The target is a bacterial protein containing a pyridoxamine 5'-phosphate oxidase N-terminal domain. Its binding site spans strands, loops and short helical stretches, and is rich in lysine.

Target sequence: MDSPEHDVSPVGLRGSPAVTNSGGGRDDTRVRPLWRMPMNRRQQIQLSPDEQAAFFRERKKAALATIDKDGFPHVVAMNYFARDGAFYMTSYGKAQKVVNIRRNPKVALMVESGDTYAELRGAMIRGHCEILEGLDAVKAAFESRAEAQSNPSPAQPGAVASAPKRVVLKIVPEKVISWDHRKLGGKY

Starting sequence of the 65-residue, two-helix minibinder: MIKFTPEEKAKLLDILESAYMEAEDMLDRVQGSPNKDSPDSKAKMAALEKLMAELDKIMEAVDDS

Predicted starting complex, target first:
């Protein structure tokens, strides 16, 4: 069962180049030596754009990597929602992750699920983070989250009270690498 | 009166936001369960909502210090 339960929604990533594997595949116009097997499992297990969109709407957590002042990665777990090809988070404006982004907007995300090798799904996303300032931006993000998620999280009463101190982190993808091991069909 | 340096505030806010996210994740799992309307689940959700509100108050105090 290679991808039995993905829900392909029309909202998804656009414009990011996929990391491509070597150009393996059959060339039917040529005599094939026995040792040249057309094996491109990395391309076979990538999430399509619609599958990526559904996966990002289904998941709610990501590891967020930012670059600190010394050039080291700073990694935190974040709740997010995905909409119109971007990833959104809220954070206190003074938090370390936001300090890092103000200095260097290059970020990465890791979104994943699955407990066994045969069930692993995930994506690594590289991009730039835009910081949206102001109470109206934060309120709009809280309102948009319920619409964007497949299983919306409950309302956040404390987050509304803290909204004046928060910013919105909008992450615009530039490169997405994805995998769905259910597409391997049990072949490792 | 406790004052934090900007660097201390930044680190504390990251830690507290991680704790908030863990509470939110637990709340979301209870809300998504078939038993979400049971008295035990409602009590757990209420306790998690209260904890999240308390964490927001602490973060607000750290931000203001």
């Amino acid at each position: 069962m290679d991808s039995p339960e993905h829900d392909v929604s029309p909202v998804g990533l656009r414009g990011s180049p996929a990391v491509t594997n070597s150009g393996g595949g059959r060339d039917d116009t040529r005599v094939r030596p026995l040792w040249r097997m057309p094996m491109n499992r990395r391309q076979q297990i990538q999430l399509s754009p619609d599958e990526q969109a559904a996966f990002f709407r289904e998941r709610k957590k990501a590891a967020l990597a930012t670059i600190d002042k010394d050039g080291f990665p700073h990694v935190v777990a974040m709740n997010y929602f995905a909409r119109d090809g971007a990833f959104y988070m809220t954070s206190y404006g003074k938090a370390q992750k936001v300090v890092n982004i103000r200095r260097n907007p290059k970020v990465a995300l890791m979104v994943e699920s699955g407990d066994t090798y045969a069930e692993l799904r995930g994506a690594m996303i590289r991009g730039h983070c835009e910081i949206l300032e102001g109470l109206d931006a934060v309120k709009a993000a809280f309102e948009s989250r319920a619409e964007a998620q497949s299983n919306p999280s409950p309302a956040q009463p404390g987050a509304v009270a803290s909204a004046p101190k928060r910013v919105v982190l909008k992450i615009v993808p530039e490169k997405v690498i994805s995998w769905d091991h259910r597409k391997l069909g049990g072949k490792y | 009166m406790i004052k934090f340096t900007p660097e201390e505030k930044a680190k504390l806010l990251d830690i507290l936001e991680s704790a908030y996210m863990e509470a939110e994740d637990m709340l979301d799992r209870v809300q998504g369960s078939p038993n979400k309307d049971s008295p035990d689940s409602k009590a757990k959700m209420a306790a998690l909502e209260k904890l999240m509100a308390e964490l927001d108050k602490i973060m607000e105090a750290v931000d203001d210090s």

Every structure here is computed, as is every judgment of whether binding rises, falls or holds steady. Each round makes substitutions in the working design, the best binder so far.

With E17K and Y20K, does the binder hold the target better or worse?

Prediction: Far worse. The binder's E17, on the first helix, hydrogen-bonds to the target's S91 and Y92 backbone and forms salt bridges with K97 and R166, while binder Y20 only grazes the surface. The variant cannot be placed reliably. A lysine facing two positive side chains is the likely trouble, although Y20K may contribute.

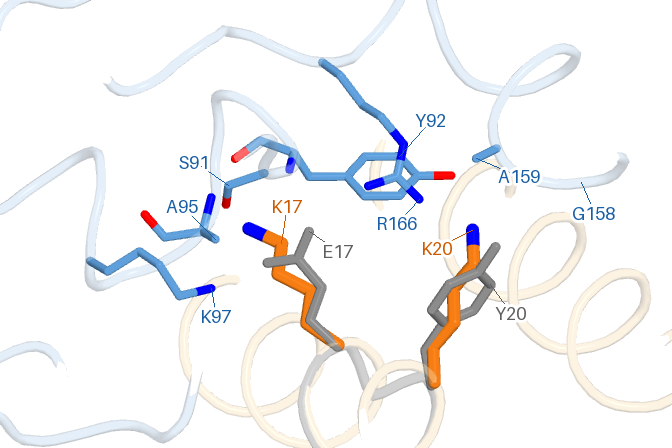
E17K and Y20K laid onto the earlier pose near target S91, Y92, K97 and R166, with old side chains gray, new ones orange and target residues blue. In every panel, a dashed line is a polar contact in that particular model; the text goes by what most predictions agree on, which may be fewer bonds.

Would A53E and D64E give a firmer grip?

Prediction: No, a looser one. On the binder's second helix, position 53 makes no lasting contact either way, and E64 keeps the salt bridge to target K165. Neighboring contacts shuffle, but none clearly explains the drop.

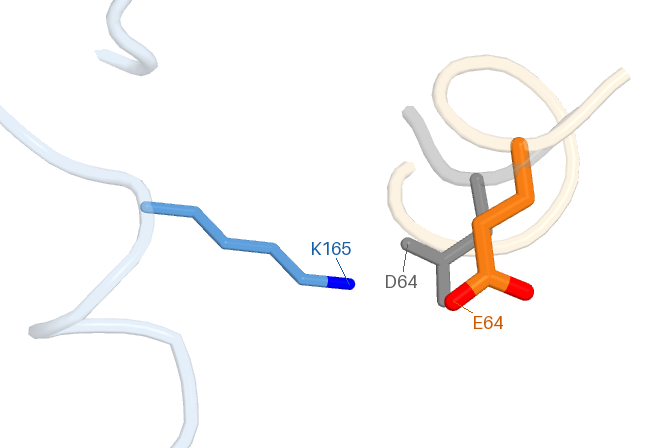
D64E beside target K165.

Is the combination of M21G, E24Q and G32Y beneficial, detrimental or neutral?

Prediction: Detrimental. The binder's M21 lies against the target's A77, M78 and N79, where glycine leaves only a backbone hydrogen bond. Binder Q24 gives up a salt bridge to target R145, and Y32 reaches target Q149 and N151. The binder also shifts, loosening E17's contacts. Losing the methionine's packing plausibly matters, especially as glycine tends to destabilize helices.

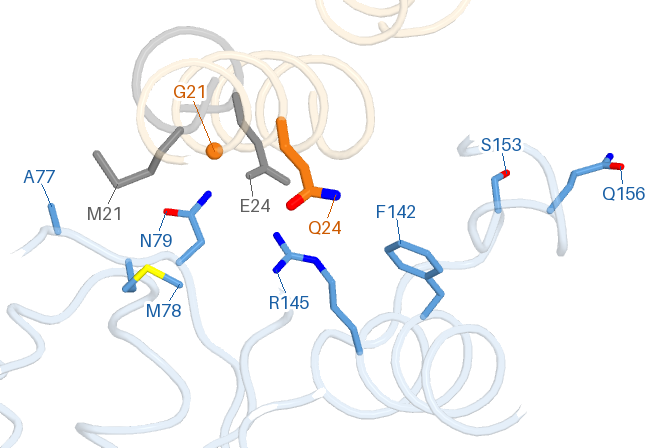
E24Q and M21G near target A77, M78, N79 and R145.

Assume L27F and D56E are introduced. Does binding drop?

Prediction: No, it stays about level. Binder position 27 has no steady partner before or after. At 56, the longer glutamate keeps the salt bridge to target R166 and trades a hydrogen bond to the A159 backbone for bonds to Y92 and S162. The starting sequence remains the working design.

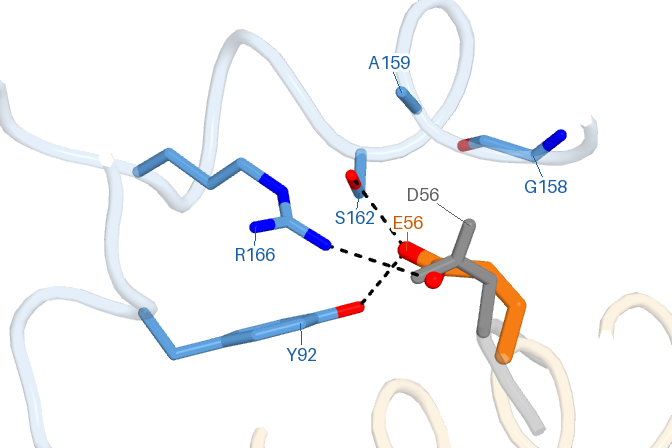
D56E among target Y92, S162 and R166.

Does a variant carrying E24Q and D56E bind the target better or worse than the working design?

Prediction: Better. The binder's E56 again links the target's Y92, S162 and R166. Binder Q24 loses its bonds to target N79 and R145, but elsewhere binder D14 settles against target V76 and K97, and binder E22 pairs with target K61. The previous round hints that E24Q matters, perhaps by letting the helix reseat, though neither substitution is tested alone. Both enter the working design.

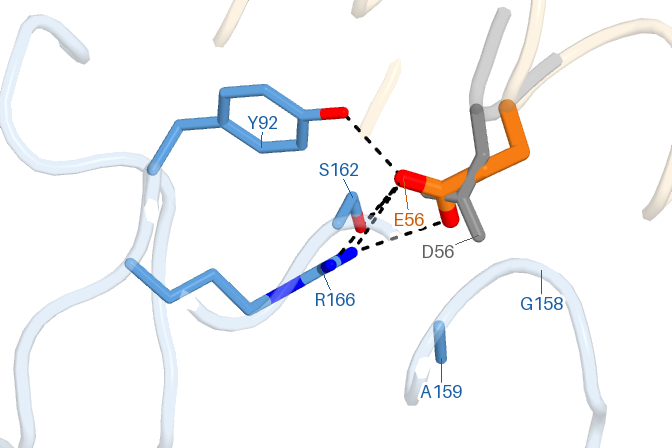
D56E with target Y92, G158, S162 and R166.

Would the binder hold on more firmly with L13F and E17D?

Prediction: No, less firmly. The binder's F13 touches the same target residues as leucine: Y92, K94 and A95. Binder D17 forms salt bridges with target K97 and R166 but loses the hydrogen bonds and packing at S91 and Y92. Charge alone seems insufficient here, and aspartate may be too short.

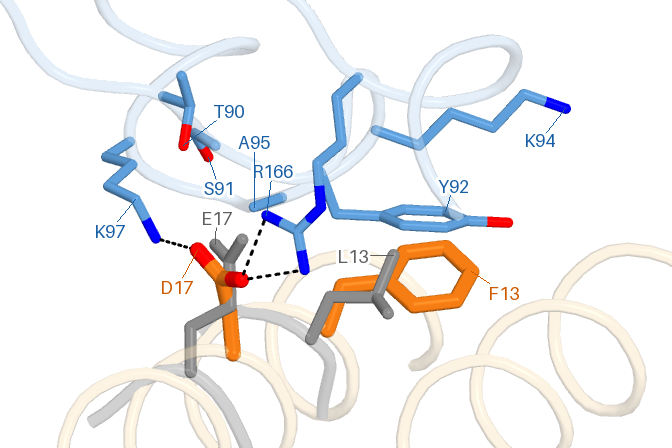
E17D and L13F near target S91, Y92, K94 and K97.

Which label suits Q24E with D64K: beneficial, detrimental or neutral?

Prediction: Strongly detrimental. The binder's E24 recovers its bonds to target N79 and R145, while D14 loses its recently gained packing. Binder K64 replaces a salt bridge to target K165 with a like charge. Either the reversion or that repulsion could account for the loss.

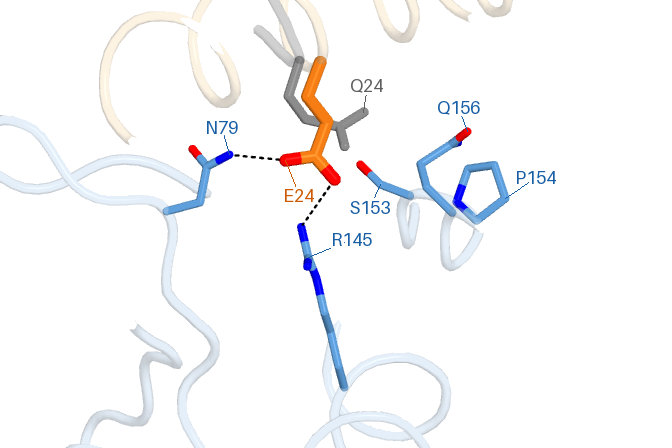
Q24E near target N79 and R145.

Suppose L13F, E17D and S18E go in together. Does binding fall?

Prediction: Yes, sharply. The binder's F13 keeps leucine's partners, and D17 now reaches the target's Y92 backbone but still misses S91. Binder E18 merely brushes target A77. The contacts do not explain why adding S18E deepens the drop seen with the other two.

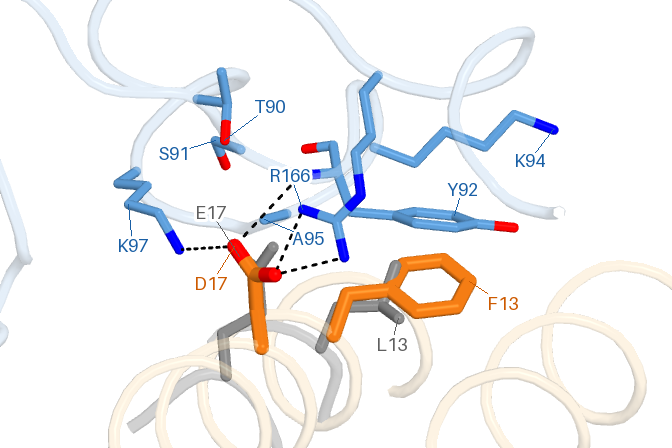
E17D and L13F beside target S91, Y92, A95 and R166.

Is a variant with A10G and G32Y a better or worse binder?

Prediction: Better. Binder G10 sheds alanine's packing on target Q96 but keeps the backbone-to-backbone hydrogen bond, which needs no side chain. Binder Y32 rests against target N151 and hydrogen-bonds to the P152 backbone, where glycine had no steady contact. This added foothold on a loop may explain the gain, though A10G could share the credit. Both substitutions are carried forward.

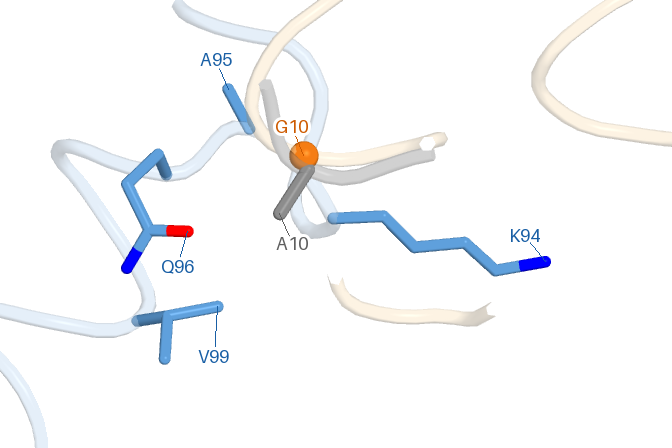
A10G next to target A95 and Q96.

Would D14E, M21R and Q24M tighten the hold?

Prediction: No, it weakens greatly, and no dependable binding arrangement emerges. The binder's D14 normally hydrogen-bonds to target H74 and the backbone of Q96 and K97, and pairs with K97's charge. A longer side chain may not fit that network. Arginine at binder position 21 also brings positive charge near target K61, while Q24 has only light contacts to lose.

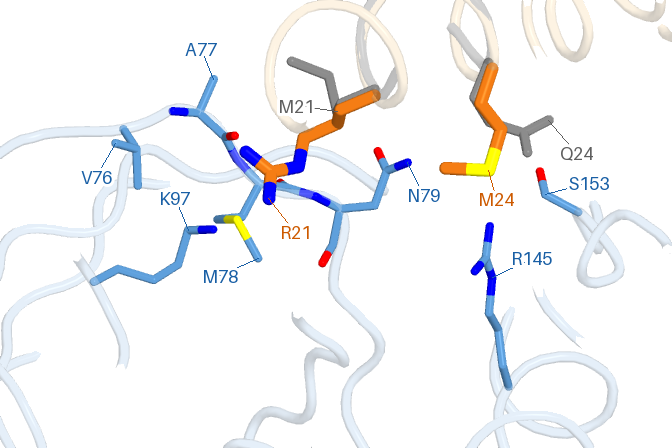
M21R and Q24M laid onto the earlier pose near target A77, M78, N79 and R145.

Are G10Y and Y32H together beneficial, detrimental or neutral?

Prediction: Strongly detrimental. The binder's Y10 keeps the backbone bond and adds packing on target Q96 and V99. Binder H32 hydrogen-bonds to target N151 but no longer to P152. Bulk at 10 or shorter reach at 32 may be responsible; extra contact does not guarantee a gain.

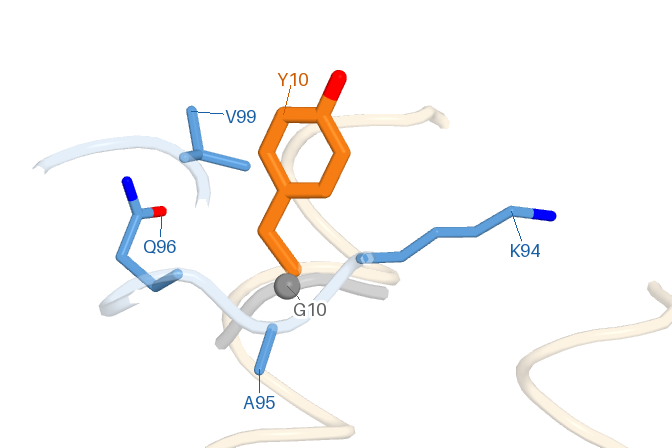
G10Y near target Q96 and V99.

Assume D14Y, L27Y and E49M are made. Does binding decline?

Prediction: Yes, steeply, and the variant finds no convincing position on the target. Binder L27 and E49 only skim target Q156, so suspicion falls on D14Y. A large, neutral ring cannot reproduce aspartate's compact hydrogen bonding or its salt bridge to target K97.

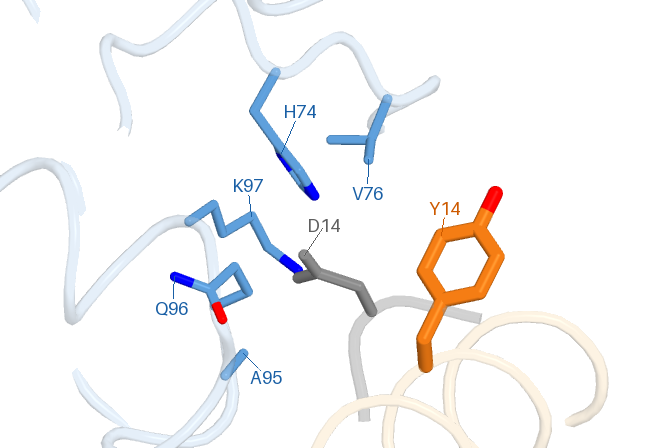
D14Y among target H74, V76, Q96 and K97.

With G10A, E56Q and M59I, is binding better or worse?

Prediction: Far worse. Binder A10 regains packing on target Q96, and I59 touches target Y92 as methionine does. Binder Q56 keeps its hydrogen bond to Y92 but loses the links that glutamate makes to target S162 and R166. The missing charge is a reasonable suspect, though not an isolated one.

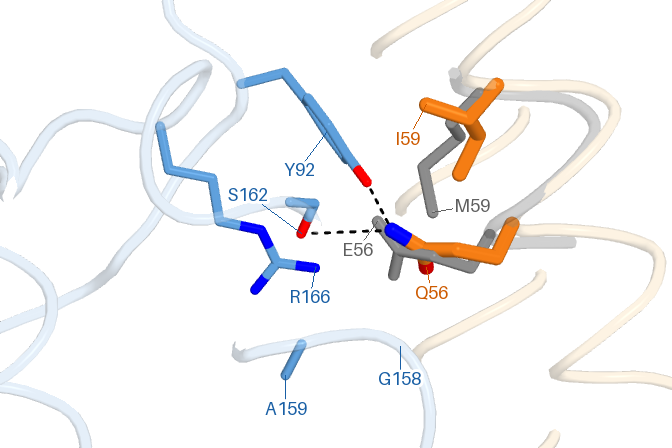
E56Q and M59I near target Y92, S162 and R166.

Would E17D and Y32N hold the target more firmly?

Prediction: No, much less firmly. The binder's D17 retains only the salt bridge to target K97. Binder N32 hydrogen-bonds to target N151 but loses tyrosine's packing and its bond to P152. Both shorter side chains appear to lack reach.

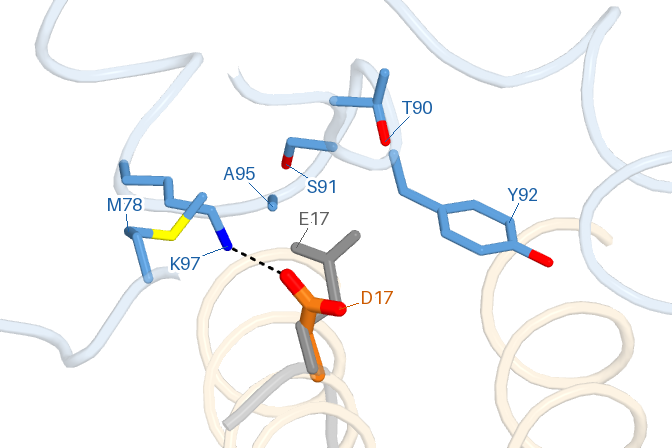
E17D near target S91, Y92 and K97.

Do S18E, D25N and E60R count as beneficial, detrimental or neutral?

Prediction: Beneficial. Binder E18 still only brushes target A77. Binder N25 exchanges a salt bridge with target K61 for a hydrogen bond to N79. Binder R60 keeps its packing on target S162 and K165 and adds a hydrogen bond to S162. These new bonds may outweigh the lost charge pair, and all three substitutions are kept.

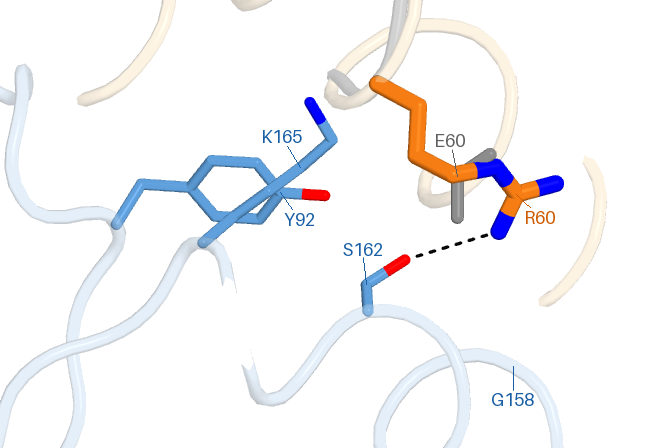
E60R beside target S162 and K165.

This variant is the best overall. It carries A10G, S18E, E24Q, D25N, G32Y, D56E and E60R, has a confidently modelled interface, and is predicted to bind far better than the starting design.

Final sequence: MIKFTPEEKGKLLDILEEAYMEAQNMLDRVQYSPNKDSPDSKAKMAALEKLMAELEKIMRAVDDS

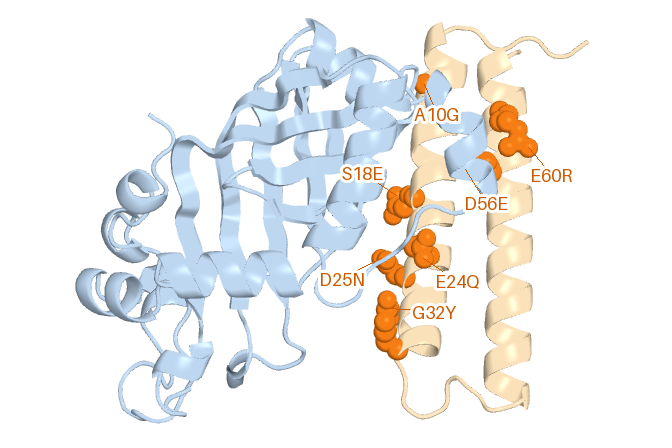
The whole final complex, with the target pale blue, the binder pale orange and side chains that differ from the start as orange spheres.

The predictions favor a binder whose acids are matched in length to the target's positive patches: aspartate at 14 for target H74 and K97, glutamate at 17 for S91, Y92 and K97, and glutamate at 56 for Y92, S162 and R166. Binder D63 and D64 meet target K165, while binder L13, M21 and M59 supply nonpolar packing. The best design adds glycine at 10, tyrosine at 32 to reach the target's N151 and P152, neutral amides at 24 and 25, and arginine at 60.

Because substitutions come in groups, these preferences are inferences. The predictions argue against replacing binder D14, shortening or reversing E17, swapping M21 for glycine or arginine, neutralizing E56, putting bulk at 10, shrinking Y32 or placing lysine at 64.